# Mutating a nanobody against a bacterial HMA domain-containing protein

Target, a bacterial HMA domain-containing protein: MAQVKKVTLNIQGMHCNSCASGIQMVLQSTDGVLNASANYDAKKGEVEFDEERTNIDAILKAIEQLGYKAMPQ

Starting nanobody, numbered sequentially along the chain: EVQLLESGGGEVQPGGSLRLSCAASGFTVSTNVMSWYRQAPGKQREWVSTISKTGRTKYAESVKGRFTISRDNAKNTLYLQMSSLRAEDTAVYYCATLTKDPDDDSGLLHPYWGQGTLVTVKP

Backbone model:
Amino acid sequence: MAQVKKVTLNIQGMHCNSCASGIQMVLQSTDGVLNASANYDAKKGEVEFDEERTNIDAILKAIEQLGYKAMPQ
Amino acid sequence: EVQLLESGGGEVQPGGSLRLSCAASGFTVSTNVMSWYRQAPGKQREWVSTISKTGRTKYAESVKGRFTISRDNAKNTLYLQMSSLRAEDTAVYYCATLTKDPDDDSGLLHPYWGQGTLVTVKP
């Protein structure tokens, strides 16, 4: 059974709401991510993931593909 | 040039079905993540479904069991099969991808969107 973690991320480099959609899209396509969202106004993301299939470092690296930096809250 | 062109929208009665298509050019559908989003009038664009490069599918809770995302690699086309449609499904539906900009040597992924196709579910 999945070992689910929920993590809130502080995200630097977002300049518009389109940026938040890109983060959501990359995370929703990441193996082991069960759910993800991002909020431009708050500069935050939320991710729910299966620790047996992925980890926080892989999630942070996925976000870096868009040129942003993220760190766990 | 990356282009996404949605079609297949229209008016439908509650409980009805539609299939949306998204013809892609400038990149290969099977080697990139593909998503559907929708935007109802006066609301923010919301995520509907994603198909990964390996073919794994995910759905927003509001559409699970009613919508099916798929792709046809030979036609370079993404689909959304919608069934059991409800009034709250009324929206402009957008096809989206993350892929590298051919004019950008940074290697960064960029989001791309189609122009959208309108789906109206009559009350």

Every structure and binding outcome here is a computed prediction, not a measurement.

## Step 1: Thr50→Val, Thr97→Lys and Leu109→Trp

Binder Thr50 in CDR2 rests on target Ser29. In CDR3, Thr97 grazes target Met25, and Leu109 lies against target Gln65, their backbones hydrogen bonded. Assessed with all three mutations, the binder is predicted to fall far short of the starting design.

The variant has no reliable placement on the target, so there are no new contacts to show which mutation is responsible. The starting design remains the running best.

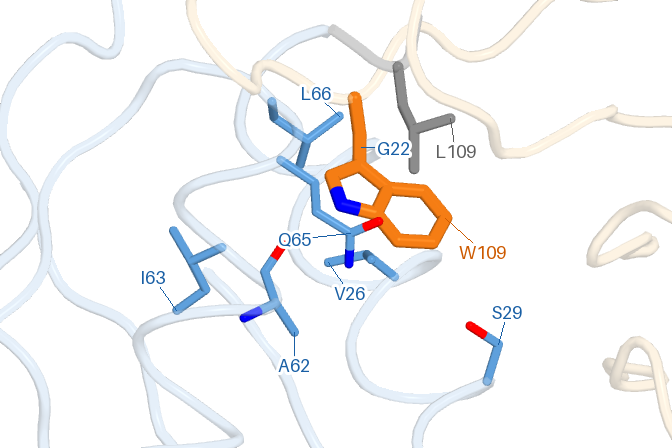
Leu109→Trp laid onto the earlier pose near target Gln65 and Leu66, with the old side chain gray, the new one orange and target residues blue. Dashes in these pictures mark polar contacts in a single prediction; the text goes by what most predictions agree on, which may be fewer bonds.

## Step 2: Leu108→Lys

Binder Leu108 in CDR3 covers target Leu66 and Gly67, where a helix gives way to a loop. Lysine here is unfavorable for predicted binding and is dropped.

No dependable complex emerges. A likely reason is that this nonpolar patch offers little to repay a charged group for shedding its water.

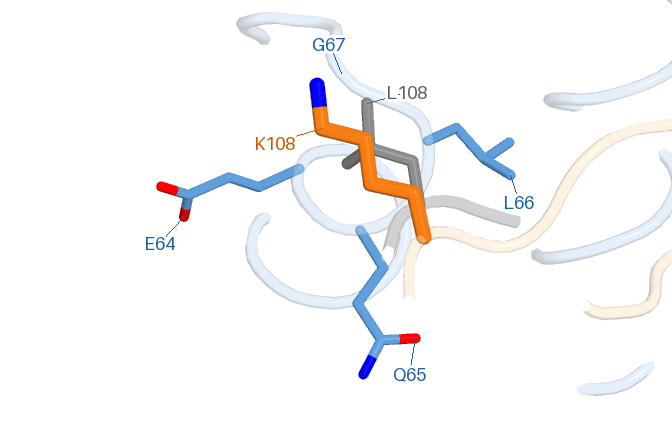
Leu108→Lys beside target Gln65, Leu66 and Gly67.

## Step 3: Thr50→Val, Lys100→Arg and Leu108→Tyr

Binder Thr50 touches target Ser29, Leu108 touches target Leu66 and Gly67, and Lys100 in CDR3 has no lasting partner. Once the three mutations are introduced, the predicted interaction strengthens, and this becomes the running best.

Val50 and Tyr108 keep their predecessors' partners, and Arg100 finds no steady contact. Binder Lys58 gains a hydrogen bond to the backbone of target Thr30, and binder Pro111 now meets target Met25. Valine may be easier to bury than threonine, and a flat ring may cover glycine well, but this step cannot divide the credit.

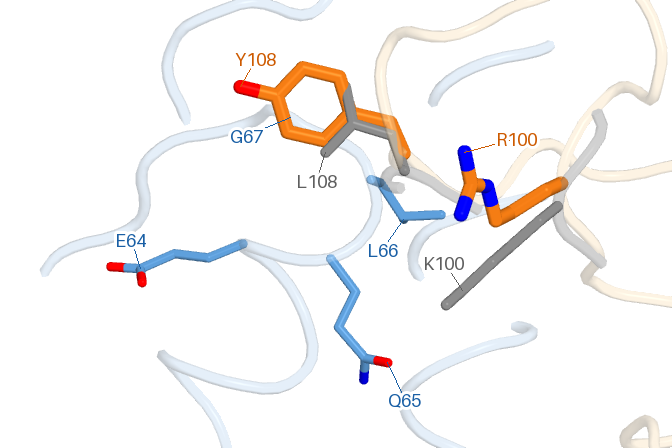
Leu108→Tyr and Lys100→Arg, with target Glu64, Gln65, Leu66 and Gly67.

## Step 4: Pro111→Glu

Let's talk about Pro111→Glu, at a CDR3 position that sits against target Gly22 and Met25. It badly hurts predicted binding, so proline stays.

The binder can no longer be placed with confidence. A carboxylate is probably costly to bury against a stretch of helix presenting only glycine and methionine.

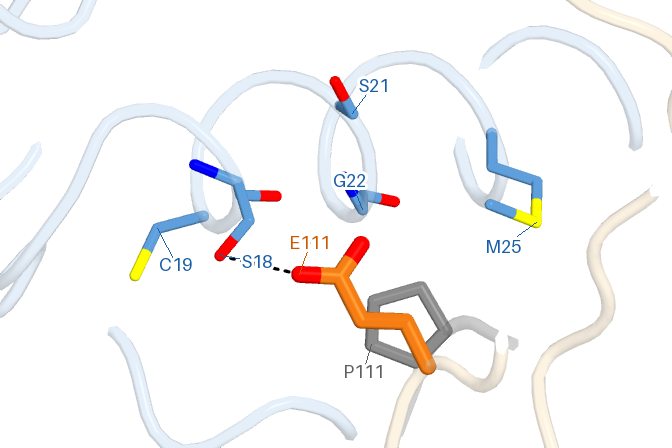
Pro111→Glu near target Ser18, Ser21, Gly22 and Met25.

## Step 5: Ser35→Met

Binder Ser35 in CDR1 only brushes target Met25. The Ser35→Met variant shows essentially unchanged predicted binding and is not kept.

Met35 makes fuller contact with target Met25, and binder Tyr37 gains a hydrogen bond to target Gln24. The cost of fitting and ordering a long, flexible side chain may cancel those gains.

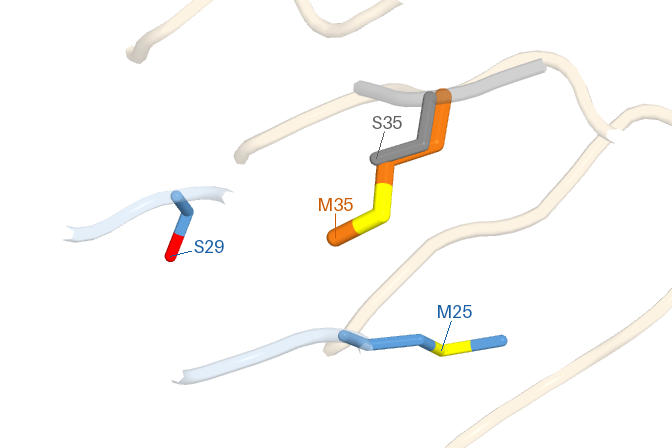
Ser35→Met with target Met25 and Ser29.

## Step 6: Lys58→Leu, Tyr108→Asp and Pro111→Met

Binder Lys58 in CDR2 hydrogen bonds to the backbone of target Gln28, Thr30 and Val33. Tyr108 covers target Leu66 and Gly67, and Pro111 meets target Gly22 and Met25. When this trio is assessed, the modelled binder greatly underperforms the running best, and the mutations are discarded.

There is no trustworthy pose to inspect. Leucine cannot supply lysine's side-chain hydrogen bonds, and aspartate brings charge to a nonpolar patch. Both are plausible causes, while the effect of Met111 is unknown.

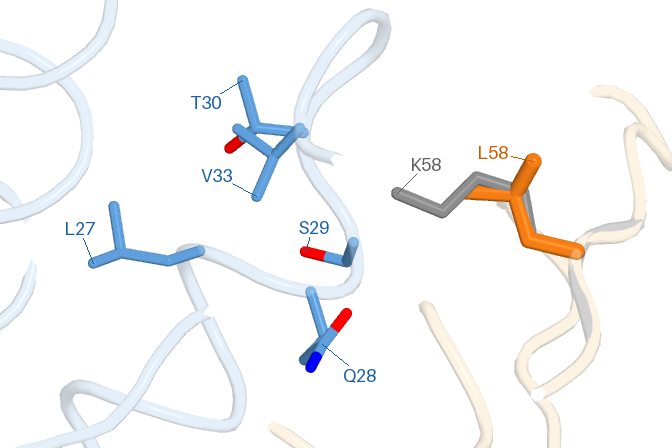
Lys58→Leu laid onto the earlier pose, near target Gln28, Thr30 and Val33.

## Step 7: Arg56→Tyr

Binder Arg56 in CDR2 forms a salt bridge with target Asp31 in the starting design, but in the running best only its closeness to the positively charged target Arg53 remains. Arg56→Tyr is favorable for predicted binding and joins the running best.

Tyr56 leans on target Ser29. Binder Ser35 closes on target Met25, and framework Tyr37 hydrogen bonds to target Gln24 and the Ser21 backbone. Meanwhile, Lys58 loses its bond to target Thr30, and Pro111 leaves target Gly22 and Met25. Relief of repulsion between the arginines is a likely source of the gain.

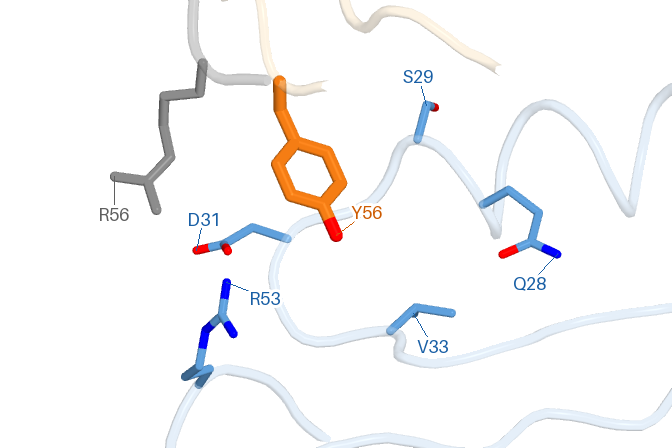
Arg56→Tyr with target Ser29, Asp31 and Arg53.

## Step 8: Ser52→Gln

Binder Ser52 in CDR2 makes glancing contact with target Ser29. Once glutamine is introduced, the modelled interaction weakens sharply, so serine stays.

Gln52 merely skims target Ser29, Thr30 and Asp31. Binder Tyr108 and Pro111 pick up target Gln65 and Gly22 respectively, but Tyr37 loses its hydrogen bonds and Ser35 comes away from target Met25. The longer side chain may be nudging the binder out of its seat on the helix.

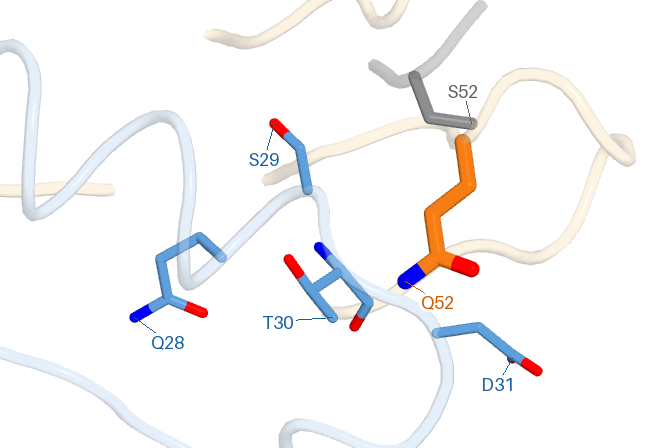
Ser52→Gln beside target Ser29, Thr30 and Asp31.

## Step 9: Ser35→Arg

Let's talk about Ser35→Arg, where the binder's serine now rests against target Met25. It severely hurts predicted binding and is rejected.

No convincing bound arrangement is found. Arginine probably brings too much bulk and charge to a spot facing a hydrophobic side chain.

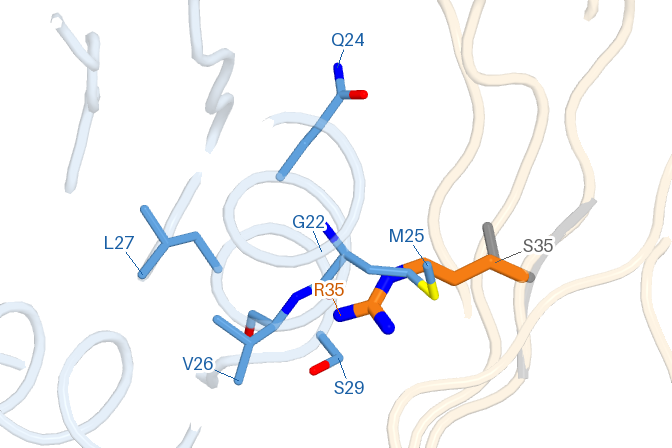
Ser35→Arg laid onto the earlier pose, near target Gln24, Met25 and Val26.

## Step 10: Leu98→Ser, Tyr108→Thr and Leu109→Phe

In the binder's CDR3, Leu98 touches target Gly22, Met25 and Val26, Tyr108 covers target Leu66 and Gly67, and Leu109 pairs its backbone with target Gln65. The triple variant shows far poorer predicted binding and is set aside.

Its position on the target is uncertain. Replacing two large side chains with small polar ones plausibly strips away hydrophobic packing, though no mutation is isolated here.

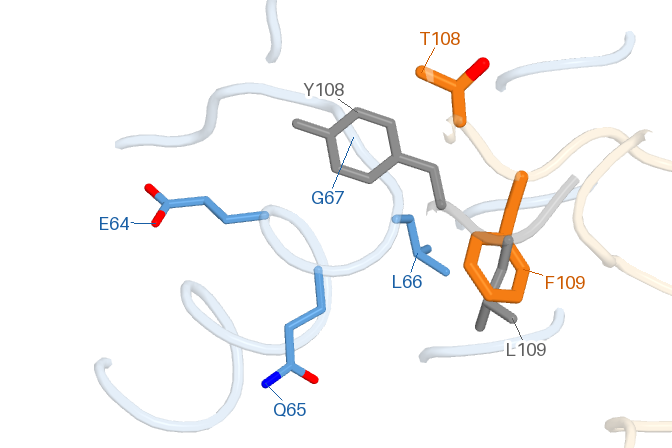
Tyr108→Thr and Leu109→Phe with target Gln65, Leu66 and Gly67.

## Step 11: Thr31→Gly, Val50→Thr and Arg100→His

Binder Val50 lies against target Gln28 and Ser29, while neither Thr31 in CDR1 nor Arg100 consistently reaches the target. Assessed together, these mutations leave predicted binding far below the running best, and none is kept.

Thr50 retains only target Ser29, and Gly31 and His100 have no steady partners. Target Gly22 trades contact with binder Leu98 for Pro111. These modest shifts do not explain so large a loss, though glycine might loosen CDR1.

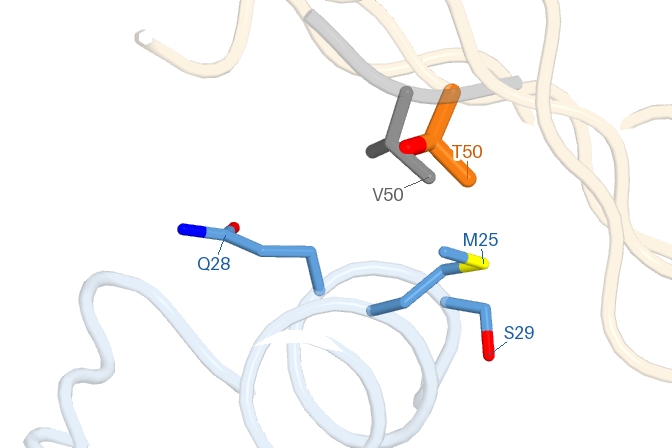
Val50→Thr with target Met25, Gln28 and Ser29.

## Step 12: Pro111→Ile

In the running best, binder Pro111 touches only target Ser18. Pro111→Ile is favorable for computed binding and is carried forward.

Ile111 spans target Ser18, Ser21, Gly22 and Met25, while binder Trp113 gives up its contact with that methionine. The branched hydrocarbon seems to fill the hollow that target Gly22 leaves on the helix, which fits the poor showing of charged glutamate here.

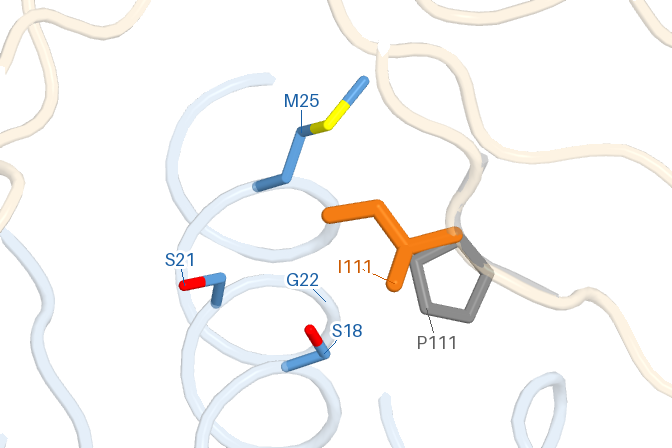
Pro111→Ile with target Ser18, Ser21, Gly22 and Met25.

## Step 13: Tyr56→Ser

Binder Tyr56 leans on target Ser29. Once serine is introduced, the predicted interaction persists about unaltered, and the running best keeps tyrosine.

Ser56 has no stable target contact, and binder Lys58 loses a hydrogen bond to target Gln28. Since the ring appears dispensable, the gain in step 7 probably owes more to removing arginine than to adding tyrosine.

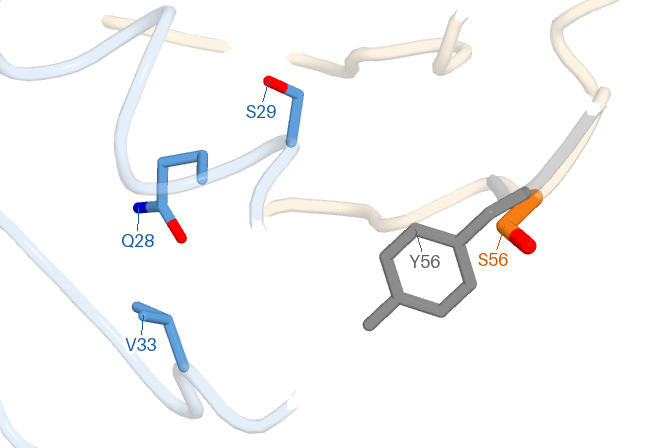
Tyr56→Ser near target Gln28, Ser29 and Val33.

## Step 14: Ser35→Phe

Let's talk about Ser35→Phe, which puts an aromatic ring where the binder's serine meets target Met25. It hurts predicted binding greatly and is dropped.

Phe35 still contacts that methionine, and binder Trp113 regains it. However, Tyr37 loses its packing and backbone hydrogen bond with target Ser21, and Tyr56 leaves target Ser29. A rigid ring may wedge the surfaces apart where the flexible methionine of step 5 can adapt.

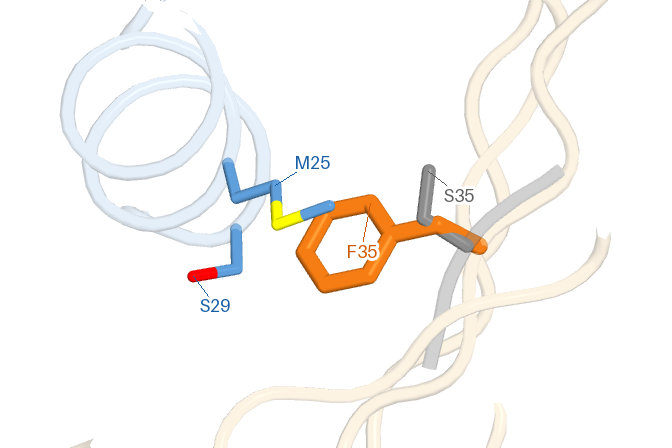
Ser35→Phe with target Met25 and Ser29.

## Step 15: Val33→Ile, Ser35→Arg and Ser52→Asn

Binder Val33 in CDR1 touches target Met25 and Ser29. Ser35 shares that methionine, and Ser52 just reaches that serine. This variant shows much poorer predicted binding, leaving the running best as it is.

No reliable complex is obtained. Arg35 is the leading suspect because it is damaging alone in step 9, although the other two enlargements could add crowding.

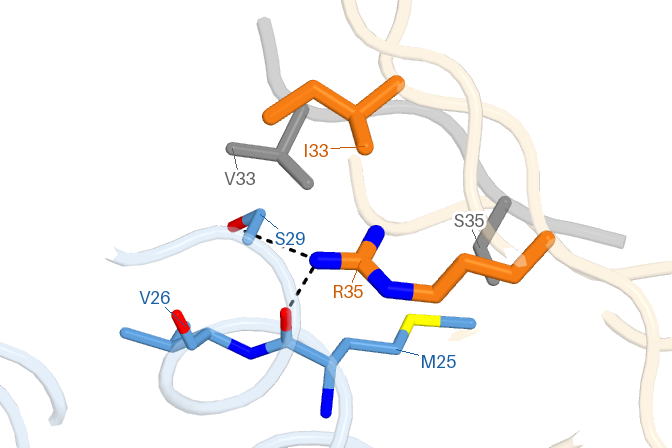
Ser35→Arg and Val33→Ile with target Met25, Val26 and Ser29.

## Step 16: Tyr56→Arg, Leu98→Ala and Leu109→Phe

Binder Tyr56 meets target Ser29, Leu98 sits on target Met25 and Val26, and Leu109 pairs with target Gln65. Assessed with these mutations, the binder is predicted to trail the running best by a wide margin, so they are discarded.

Arg56 only grazes target Asp31, and Ala98 scarcely reaches target Met25, Val26 and Leu66. Phe109 preserves the backbone bond and adds target Leu66, but Ile111 loses target Ser18 and Ser21. A gap at position 98 and the restored positive charge may both contribute.

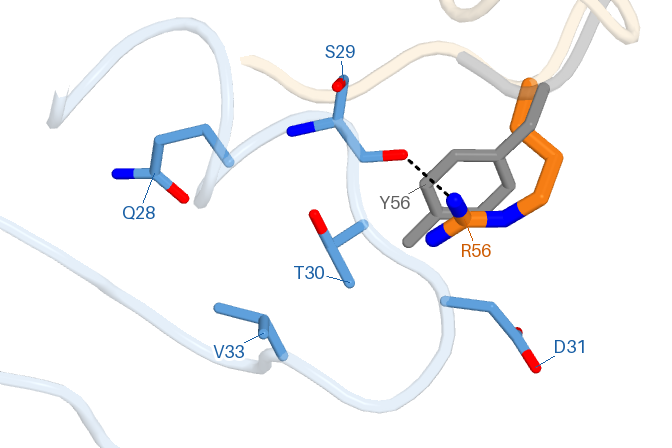
Tyr56→Arg near target Ser29, Thr30 and Asp31.

## Step 17: Tyr56→Leu, Leu98→Ile and Tyr108→Lys

Binder Tyr56 contacts target Ser29, Leu98 contacts target Met25 and Val26, and Tyr108 covers target Leu66 and Gly67. The combination is strongly unfavorable for predicted binding and is not adopted.

Leu56 skims target Ser29 and Asp31, and Lys58 loses a hydrogen bond to target Gln28. Ile98 adds target Gly22 and Leu66, whereas Lys108 holds only target Gly67. Step 2 makes Lys108 a likely culprit without clearing the others.

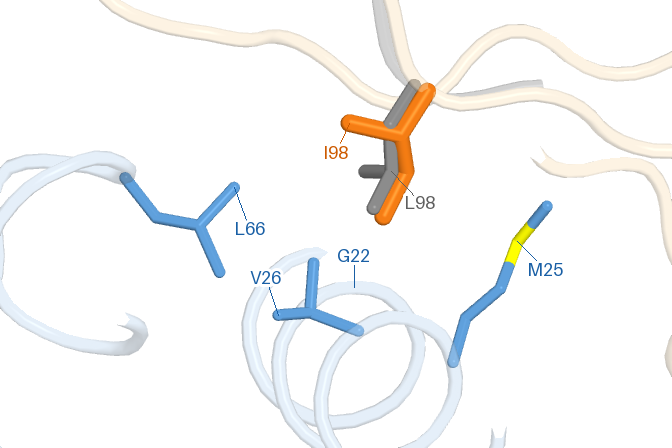
Leu98→Ile with target Gly22, Met25, Val26 and Leu66.

## Step 18: Val50→Thr

Binder Val50 rests against target Gln28 and Ser29. Once threonine is introduced alone, the predicted interaction weakens, so valine stays.

Thr50 keeps both partners, though binder Tyr56 slips off target Ser29. The two side chains are similar in shape, so the cost probably comes from burying a hydroxyl in place of a methyl. This suggests that Val50 contributes to the gain in step 3.

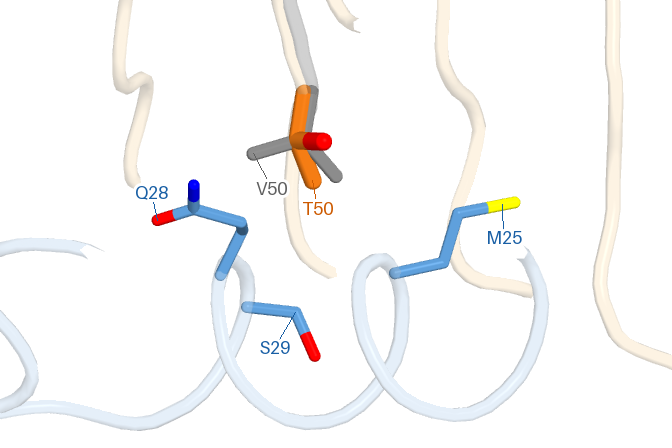
Val50→Thr beside target Met25, Gln28 and Ser29.

## Step 19: Leu98→Pro, Tyr108→Trp and Leu109→Ala

Let's talk about these three CDR3 mutations. Binder Leu98 touches target Met25 and Val26, Tyr108 covers target Leu66 and Gly67, and Leu109 pairs with target Gln65. Together the mutations hurt predicted binding severely, and none is retained.

Pro98 meets target Met25 and Leu66. Trp108 hydrogen bonds to target His15 and lies against it, Gly67 and Tyr68, while the backbone bond of Ala109 moves to target Leu66. Binder Lys58 swaps the backbone of target Gln28 for that of Leu34, and Ile111 loses target Ser21 and Met25. The binder appears to slide, gaining peripheral contacts at the expense of central ones.

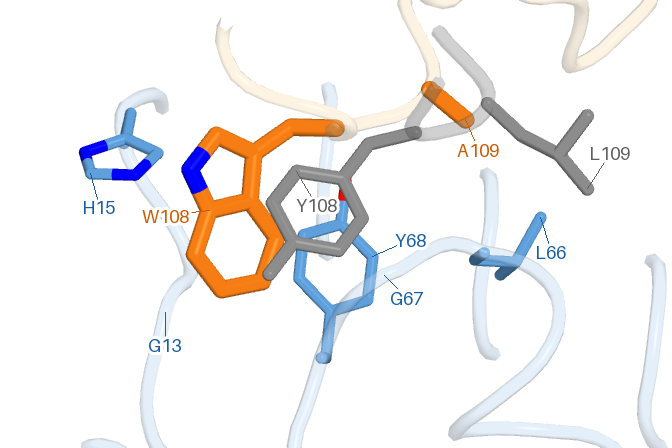
Tyr108→Trp and Leu109→Ala, with the old binder laid onto the new pose, near target His15, Leu66, Gly67 and Tyr68.

## The final design and what this target wants

The overall best is the design from step 12, which carries Thr50→Val, Arg56→Tyr, Lys100→Arg, Leu108→Tyr and Pro111→Ile. Its predicted binding is far better than that of the starting design, and its interface is modelled with confidence.

Final sequence: EVQLLESGGGEVQPGGSLRLSCAASGFTVSTNVMSWYRQAPGKQREWVSVISKTGYTKYAESVKGRFTISRDNAKNTLYLQMSSLRAEDTAVYYCATLTRDPDDDSGYLHIYWGQGTLVTVKP

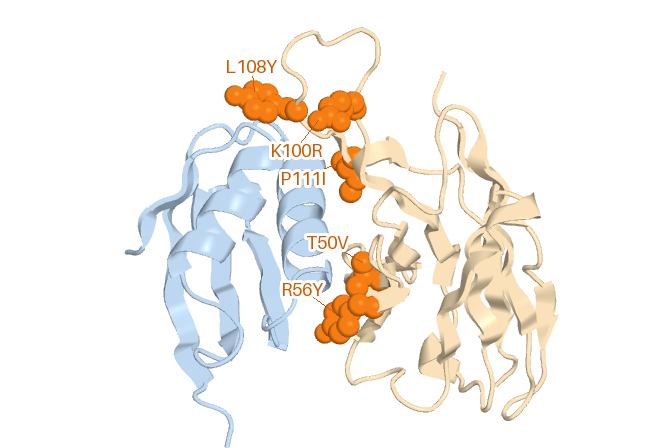
The whole final complex, with the target pale blue, the binder pale orange and side chains that differ from the start as orange spheres.

The predictions favor a snug, uncharged surface around target Met25, formed by binder Val33, Ser35, Tyr37, Ala96, Leu98 and Ile111. Isoleucine suits position 111, facing target Gly22, and position 35 does well with small serine or flexible methionine. Leu98 looks worth keeping, although it is only ever changed alongside other residues.

Near target Gln28 and Ser29, they favor nonpolar valine at binder position 50, a small residue at 52 and an uncharged one at 56. Binder Lys58 hydrogen bonds to the target backbone there, and framework Tyr37, Trp47 and Trp113 line the helix. On the neighboring patch, Tyr108 covers target Leu66 and Gly67, and Leu109 pairs its backbone with target Gln65. Neither Tyr108 nor Arg100 has an individually established benefit.

The predictions argue against charge at binder positions 35, 108 and 111, a rigid ring at 35 and extra length at 52. They also give little reason to chase new contacts that unseat the binder from the helix bearing target Met25.